# A nanobody against PatD, variant by variant

The target is the heterocyst frequency control protein PatD from Oscillatoriales: MLTKEFHKAIAQFRQSLEKLQKTMVSDQSDVNQMTEAFGEVQTVFESRIMQLCDSDSQLQLQSYITETHKQMRLLGLDLRFLKASRHSATTRERLASMRDRISILIGYSTVVLDKTID

The starting binder is a nanobody: EVQLVESGGGLVQPGGSLRLSCAASGRISSLDLMAWYRQAPGKGRELVAGILGKSYIVYADSVKGRFTISRDNAKNTLYLQMNSLRPEDTAVYYCAALKNFFGYTWKELEDSIDYWGQGTLVTVSS

Co-folded model of the target and the binder:
């Protein structure tokens, strides 16, 4: 059973991911806007999601937190490499990787939120 | 244990429509993902459309705006409405389901699918 506060935290986190995703719609994405949106995602993850890791009764929640943490670390690396990119082909590859990873993170949150409603 | 059986394939002219169905022997509401994959002759299998949980839908770029995925939990059935069909849509279409979505990427998801249907052939002939 997920608490009302846990559901609210995951919904807030997904919303921050959707804002980040919106900054990446075009190939001419603004790296400063992406960095700011990622900062919000990271803050919500650390302050709300990581604070939920003490739930022994929710194996699905433990998997969610663990896998989301891994994807967040990798997304941070993707952003660092994007900032260092010198060529348009490398930039496109990094953006594609980041879009896929953000989509995965949104999917993880969606699966958990859908199960807590039932 | 879930068994998946596809139906609704057939021969159709370009621009036509088909509706695929996937009947499941288990409760589909407990599965993290249900999806349609397709495999054209001589090609690898590719994701066409998927539903994560109750409400998060993804489509391959090649089918966006033409195909609609849906499901009916009461009938335990997944659907794919295919409109504006093209010859390149010719493939065997597979129903797929995954119990636990965590830990996978979209690119590697196929190898992690828990349940596959037998497939239904769709031929779009010009």
């Amino acid at each position: 059973m997920l608490t009302k506060e846990f559901h609210k935290a995951i919904a807030q986190f997904r919303q921050s991911l959707e804002k980040l995703q919106k900054t990446m719609v075009s190939d001419q994405s603004d790296v400063n806007q992406m960095t700011e949106a990622f900062g919000e995602v990271q803050t919500v993850f650390e302050s709300r999601i990581m604070q939920l890791c003490d739930s022994d009764s929710q194996l699905q929640l433990q998997s969610y937190i663990t896998e989301t943490h891994k994807q967040m670390r990798l997304l941070g690396l993707d952003l660092r490499f994007l900032k260092a990119s010198r060529h348009s082909a490398t930039t496109r590859e990094r953006l594609a990787s980041m879009r896929d990873r953000i989509s995965i993170l949104i999917g993880y949150s969606t699966v958990v939120l859908d199960k807590t409603i039932d | 244990e879930v068994q998946l059986v596809e139906s609704g394939g057939g021969l159709v002219q370009p621009g036509g429509s088909l509706r695929l169905s996937c009947a499941a022997s288990g409760r589909i509401s407990s599965l993290d993902l249900m999806a349609w994959y397709r495999q054209a002759p001589g090609k690898g299998r590719e994701l066409v459309a998927g539903i994560l949980g109750k409400s998060y839908i993804v489509y391959a770029d090649s089918v966006k705006g033409r195909f609609t995925i849906s499901r009916d939990n009461a009938k335990n059935t997944l659907y794919l409405q295919m409109n504006s069909l093209r010859p390149e849509d010719t493939a065997v279409y597979y129903c797929a389901a995954l119990k636990n979505f965590f830990g996978y990427t979209w690119k590697e998801l196929e190898d992690s699918i828990d349940y596959w249907g037998q497939g239904t052939l769709v031929t779009v002939s010009s």

The site is mostly helical. Target residues Ile104, Gly107, Tyr108 and Val111 form a largely nonpolar strip, with Tyr64 and Glu67 alongside and Asp114 and Lys115 at one end. The nanobody meets it with its binding loops, CDR1, CDR2 and CDR3. Numbering runs sequentially along each chain and follows no antibody scheme.

However believable they look, all structures and binding effects here are computed predictions, not measurements. Each variant changes the reference, meaning the best binder so far, and is compared with it.

## Asp32His + Phe102Trp + Lys107Asn

Q: What does Asp32His + Phe102Trp + Lys107Asn do?

A: The predicted effect is neutral, so the start remains the reference. In CDR1, His32 gives up aspartate's salt bridge to target Lys115. In CDR3, Trp102 keeps much of phenylalanine's packing, trading target Gln60 and Val111 for Ser63, while binder position 107 stays peripheral. New hydrogen bonds elsewhere, to target Ser103 and Asp100, may offset the losses.

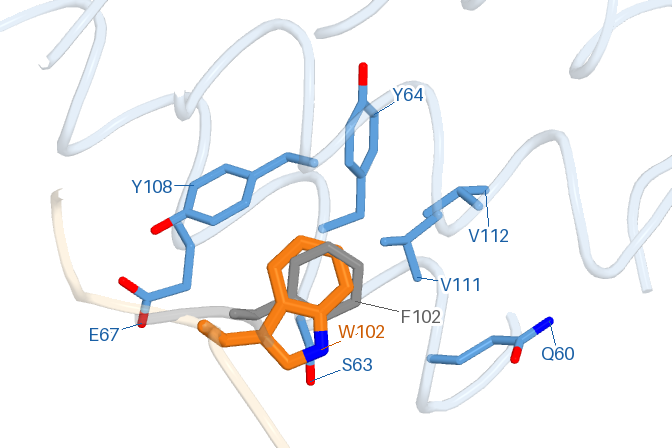
Phe102Trp, with the old side chain gray, the new one orange, and target residues including Tyr64 and Tyr108 blue. Each close-up shows one of several predicted models, with close polar atoms joined by dashes; only those that persist from model to model count as bonds in the text.

## Tyr56Ile + Phe101Ile + Phe102His

Q: How does Tyr56Ile + Phe101Ile + Phe102His fare?

A: Its predicted effect is negative. Packing shrinks to target Thr110 for Ile56 in CDR2 and to target Tyr108 for Ile101 in CDR3, while the more polar His102 only grazes the surface. The binder shifts, losing its backbone hydrogen bonds to target Tyr108. Reduced nonpolar contact is a likely cause, though no single change can be blamed.

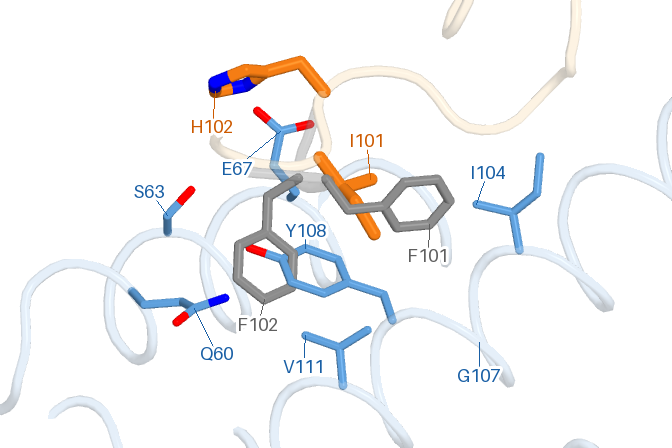
Phe102His + Phe101Ile, with target Glu67, Ile104, Tyr108 and Val111.

## Gly53Tyr + Tyr56Phe + Phe102Tyr

Q: What follows from Gly53Tyr + Tyr56Phe + Phe102Tyr?

A: The predicted effect is negative, and no reliable binding arrangement emerges. Gly53 in CDR2 lies close to target Val111 and Asp114, where a ring may not fit. The other changes remove a hydroxyl at binder position 56 and add one at 102, so the cause stays unresolved.

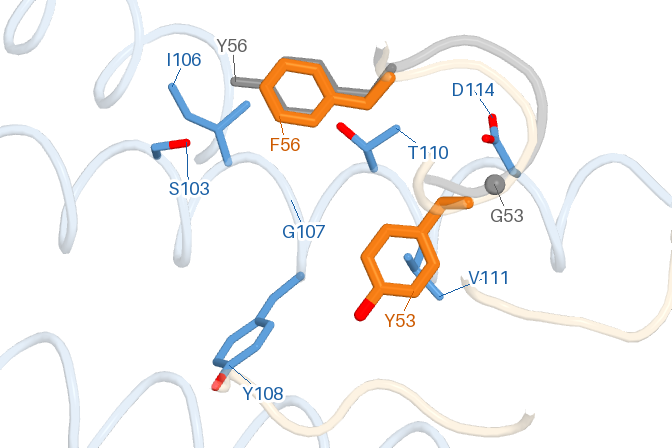
Tyr56Phe + Gly53Tyr laid onto the reference's pose, near target Ile106, Thr110 and Asp114.

## Tyr56Thr

Q: What does Tyr56Thr do alone?

A: It has a negative predicted effect. The binder's tyrosine rests against target Ile106, Gly107 and Thr110. Short, branched threonine may be unable to reach that surface, although the variant's placement is too uncertain to confirm this.

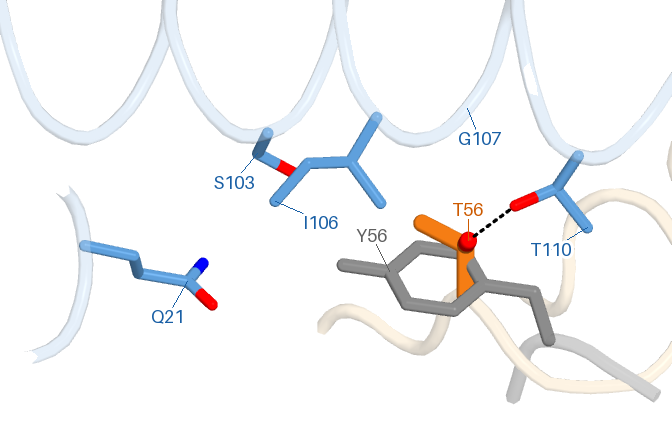
Tyr56Thr beside target Ile106, Gly107 and Thr110.

## Ser55Met

Q: And Ser55Met, next door in CDR2?

A: Here the predicted effect is negative. Serine only brushes target Thr110 and Asp114, and the methionine variant has no dependable modelled position. A long, greasy side chain may suit this polar edge poorly.

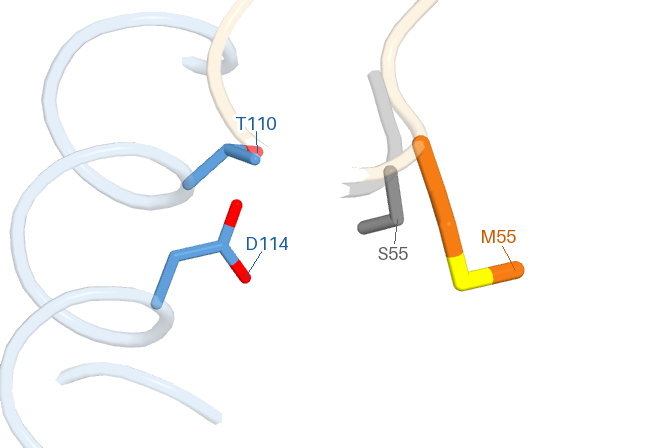
Ser55Met near target Thr110 and Asp114.

## Thr105Tyr

Q: How does CDR3 respond to Thr105Tyr?

A: The predicted effect comes out negative. Threonine makes only glancing contact with target Ile104, so little direct packing is at stake. The bulky ring might crowd the interface or reshape the loop, but the modelled complex is too uncertain to tell.

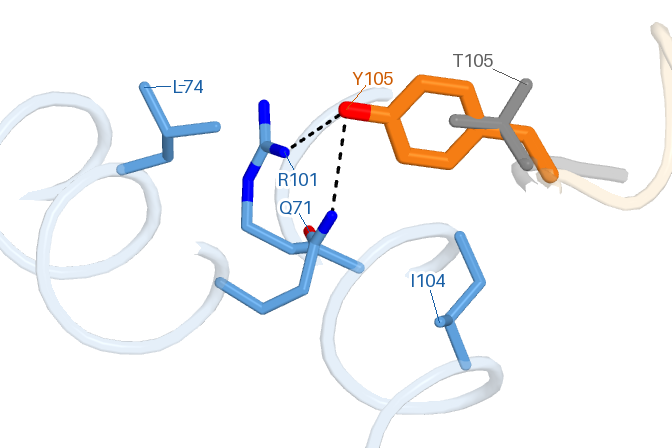
Thr105Tyr with target Gln71, Leu74, Arg101 and Ile104.

## Leu33Phe + Ser55Asp + Ser112Ala

Q: What comes of Leu33Phe + Ser55Asp + Ser112Ala, one change in each loop?

A: The predicted effect is positive, and this variant becomes the reference. Binder positions 33 and 112 make no consistent target contact before or after, and Asp55 merely skims target Asp114. Elsewhere, binder Phe101 gains packing against target Val111 and binder Trp106 against target Ser103, while binder Phe102 loses target Val112. The loops may settle differently, but the changed residues' own contacts do not explain the gain.

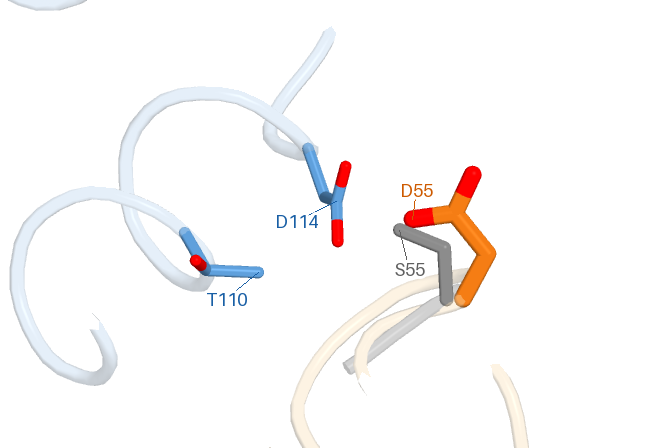
Ser55Asp near target Thr110 and Asp114.

## Trp106Val

Q: What happens with Trp106Val in CDR3?

A: The predicted effect is strongly negative. Tryptophan lies against target Ser103 and Ile104 and hydrogen-bonds to that serine. Valine has neither the broad ring nor a side-chain donor, which plausibly explains why this variant finds no convincing placement.

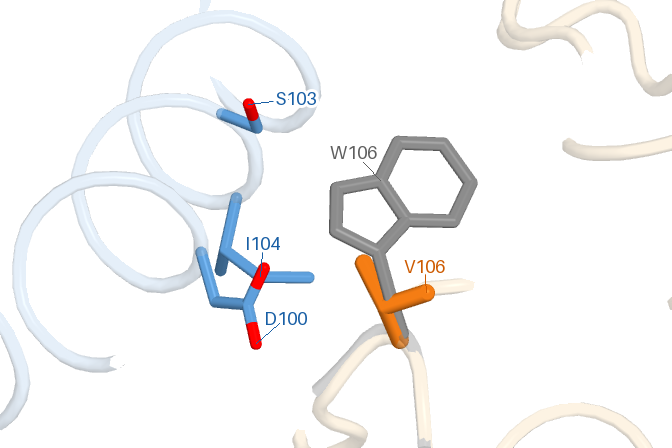
Trp106Val with target Asp100, Ser103 and Ile104.

## Phe101Trp

Q: How does Phe101Trp compare?

A: Its predicted effect is large and negative, with no trustworthy bound structure. Phenylalanine covers target Ile104, Gly107, Tyr108 and Val111. Glycine leaves a shallow hollow among those larger helix residues, and it may fit a phenyl ring more readily than a wider indole.

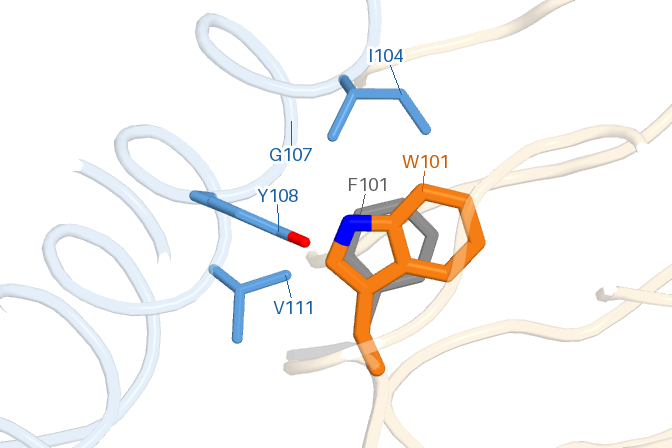
Phe101Trp with target Ile104, Gly107, Tyr108 and Val111.

## Phe102Leu

Q: What about Phe102Leu, one residue along?

A: This change has a positive predicted effect and joins the reference. Leucine keeps contact with target Tyr64 and Tyr108, adds Ser63 and Val112, and leaves Gln60, Glu67 and Val111. Binder Leu52 also loses its packing against target Gly107. Binder position 102 apparently needs no ring, and leucine's branched shape may sit more comfortably by the target's tyrosines.

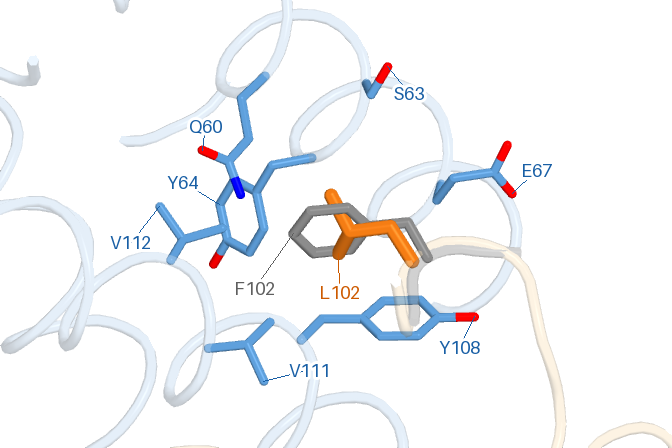
Phe102Leu among target Ser63, Tyr64, Tyr108 and Val112.

## Tyr56Gln

Q: Where does Tyr56Gln land?

A: The predicted effect is neutral, and the reference keeps tyrosine. Glutamine loses target Ile106 but still lies against Thr110 and adds a hydrogen bond to it. Binder Leu102 slips off target Val112. Being longer than threonine, glutamine may reach far enough to replace some packing with a polar contact.

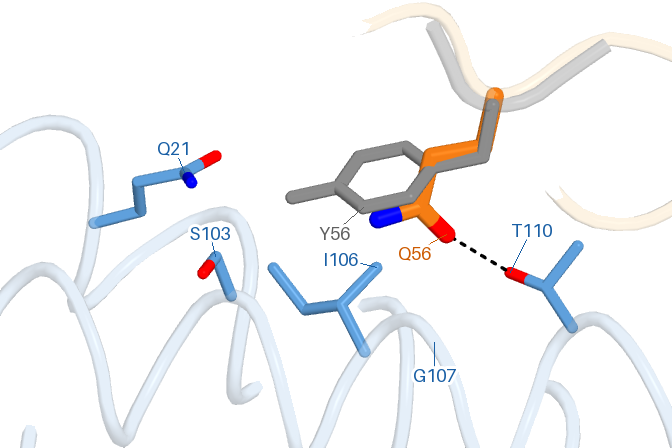
Tyr56Gln beside target Ile106, Gly107 and Thr110.

## Gly53Gln + Tyr56Arg + Phe101Val

Q: What is the result of Gly53Gln + Tyr56Arg + Phe101Val?

A: A strongly negative predicted effect, with the binder's placement unresolved. The changes add bulk near target Val111 and Asp114, put a charge by Ile106 and Thr110, and remove the ring over Gly107. Any of these could contribute.

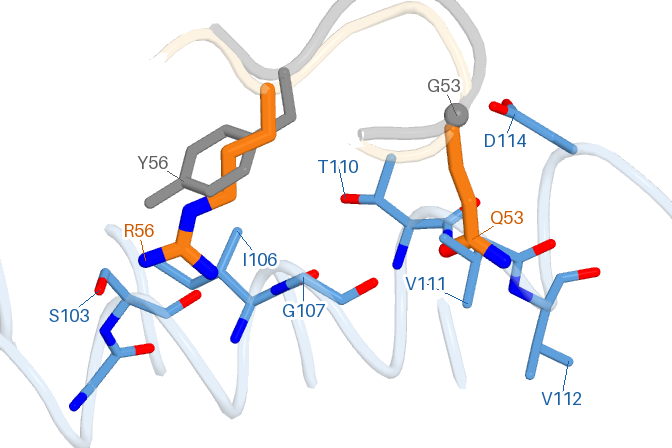
Tyr56Arg + Gly53Gln laid onto the reference's pose, near target Ile106, Thr110 and Asp114.

## Lys99Glu

Q: What does the charge reversal Lys99Glu do in CDR3?

A: The predicted effect is negative. Lysine sits just within reach of target Lys115, so an acid might seem attractive, yet glutamate makes no lasting target contact. Binder Gly103 loses its backbone hydrogen bond to target Tyr108, and binder Leu102 loses target Val112, suggesting a disturbed loop.

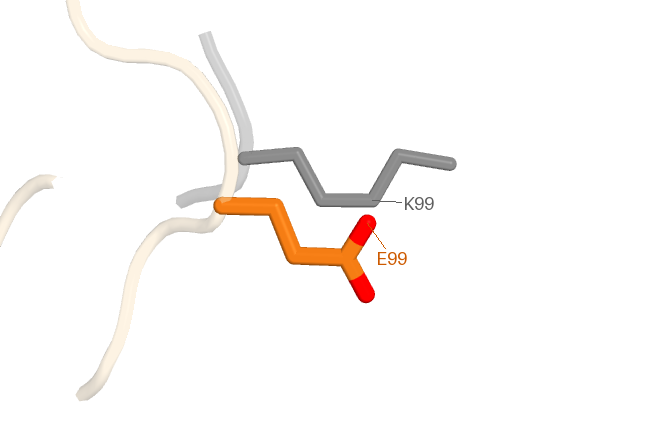
Lys99Glu, with no target residue close enough to draw.

## Leu52Val

Q: How does Leu52Val in CDR2 turn out?

A: The predicted effect is positive, and valine is carried forward. It lies against target Gly107, whereas leucine meets Val111. Binder Trp106 also gains a hydrogen bond to the backbone of target Asp100. The shorter side chain may let the binder settle more snugly along the helix.

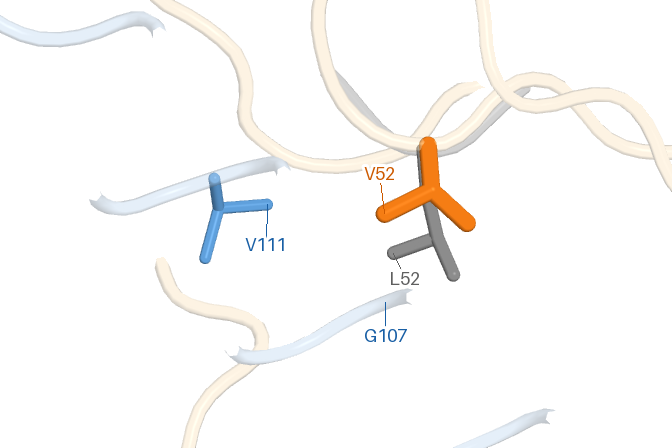
Leu52Val with target Gly107 and Val111.

## Glu110Pro

Q: What is the effect of Glu110Pro in CDR3?

A: It is predicted to be neutral, so glutamate stays. Neither residue holds a contact with the target, and this part of the loop seems to tolerate both the lost charge and proline's rigid backbone.

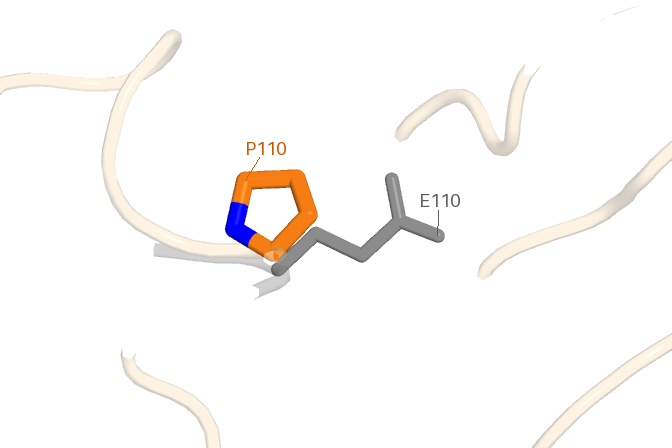
Glu110Pro, with no target residue near enough to show.

## Asp55Ser

Q: What happens when Asp55Ser restores the starting residue?

A: The predicted effect is again neutral, and the reference retains Asp55. Aspartate now has no persistent target contact, while serine lightly touches target Thr110 and Asp114. This hints that the earlier gain owes more to Leu33Phe, Ser112Ala or both, though neither is tested alone.

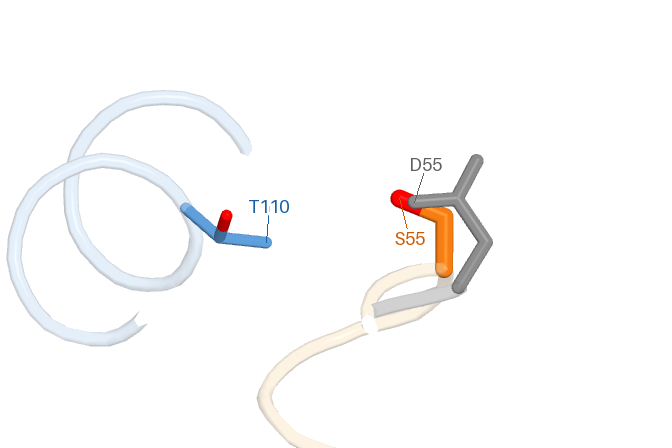
Asp55Ser near target Thr110.

## Val52Leu + Phe101Tyr + Tyr104His

Q: How does Val52Leu + Phe101Tyr + Tyr104His perform?

A: The predicted effect is strongly negative. Binder Leu52 regains target Val111 and binder His104 preserves the backbone hydrogen bond to target Tyr108, but binder Tyr101 loses target Ile104. Binder Tyr56 comes away from target Gly107 and Thr110, binder Trp106 loses its bond to target Asp100, and binder Asp55 nears the like-charged target Asp114. A hydroxyl may suit the nonpolar strip poorly, but the variant also undoes a favorable change, so blame cannot be assigned.

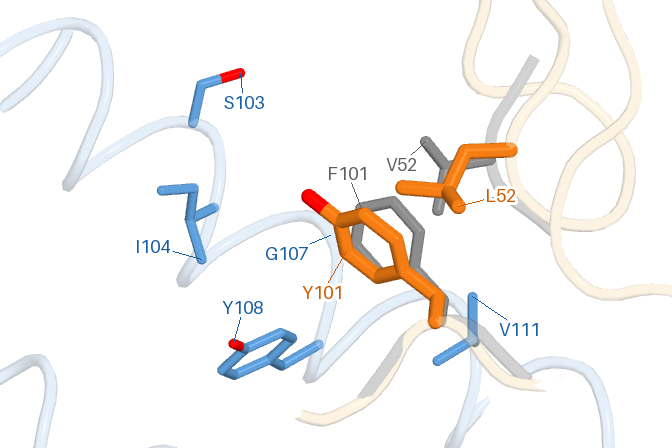
Phe101Tyr + Val52Leu with target Ile104, Gly107, Tyr108 and Val111.

## Lys54Arg + Tyr104Gln + Thr105Ser

Q: What does Lys54Arg + Tyr104Gln + Thr105Ser bring?

A: Its predicted effect is negative. In CDR2, Arg54 keeps the backbone hydrogen bond to target Asp114 and swaps packing there for a salt bridge to Asp118. In CDR3, Gln104 bonds to target Glu67 in place of Tyr108, and Ser105 remains marginal. Binder Leu109 gains target Ile104, but binder Leu102 loses target Tyr64 and Val111, and binder Trp106 its bond to target Asp100. The new contacts apparently fail to repay those losses.

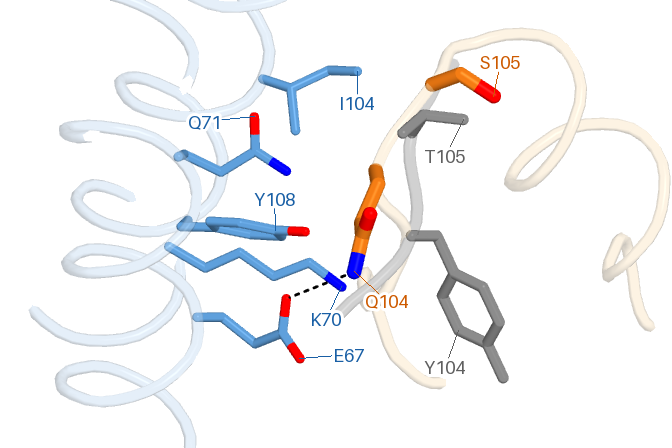
Tyr104Gln + Thr105Ser with target Glu67, Gln71, Ile104 and Tyr108.

## The design with Leu33Phe + Leu52Val + Ser55Asp + Phe102Leu + Ser112Ala

The best variant overall carries these five changes. Their combined predicted effect relative to the start is strongly positive, and the interface is modelled with confidence.

Its sequence is: EVQLVESGGGLVQPGGSLRLSCAASGRISSLDFMAWYRQAPGKGRELVAGIVGKDYIVYADSVKGRFTISRDNAKNTLYLQMNSLRPEDTAVYYCAALKNFLGYTWKELEDAIDYWGQGTLVTVSS

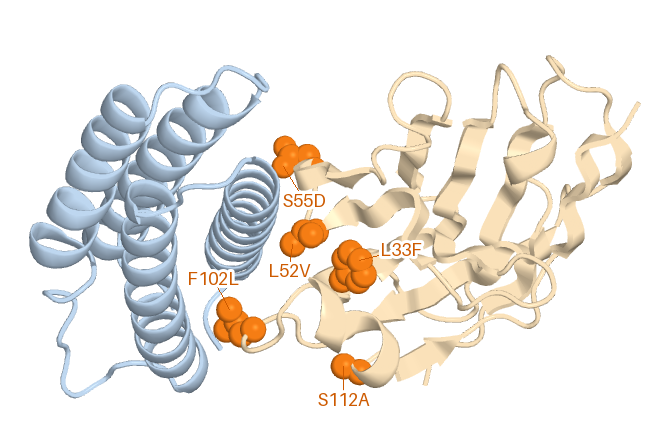
The whole final complex, with the target pale blue, the binder pale orange and side chains that differ from the start as orange spheres.

## What PatD wants from a binder

The predictions favor a closely fitted, nonpolar CDR3. Binder Phe101 covers the strip around target Gly107, and every variant replacing it fares worse, although only tryptophan is tested alone. Leucine is preferred over phenylalanine at binder position 102, against target Tyr64, Tyr108, Val111 and Val112. Binder Trp106 supplies a broad ring and hydrogen bonding around target Asp100, Ser103 and Ile104, while the backbone of binder Gly103 and Tyr104 holds target Tyr108.

In CDR2, the models favor compact valine at 52, serine or aspartate at 55, and a side chain with reach, tyrosine or glutamine, at 56. At the charged end, the best design keeps binder Lys54 against target Asp114 and pairs binder Asp32 with target Lys115, though neither contact is tested in isolation.

The predictions argue against bulky residues at binder positions 55 and 105, and possibly 53, and against reversing the charge at 99. Even residues that hardly meet the target can matter, so judge each change by what happens across the whole modelled interface.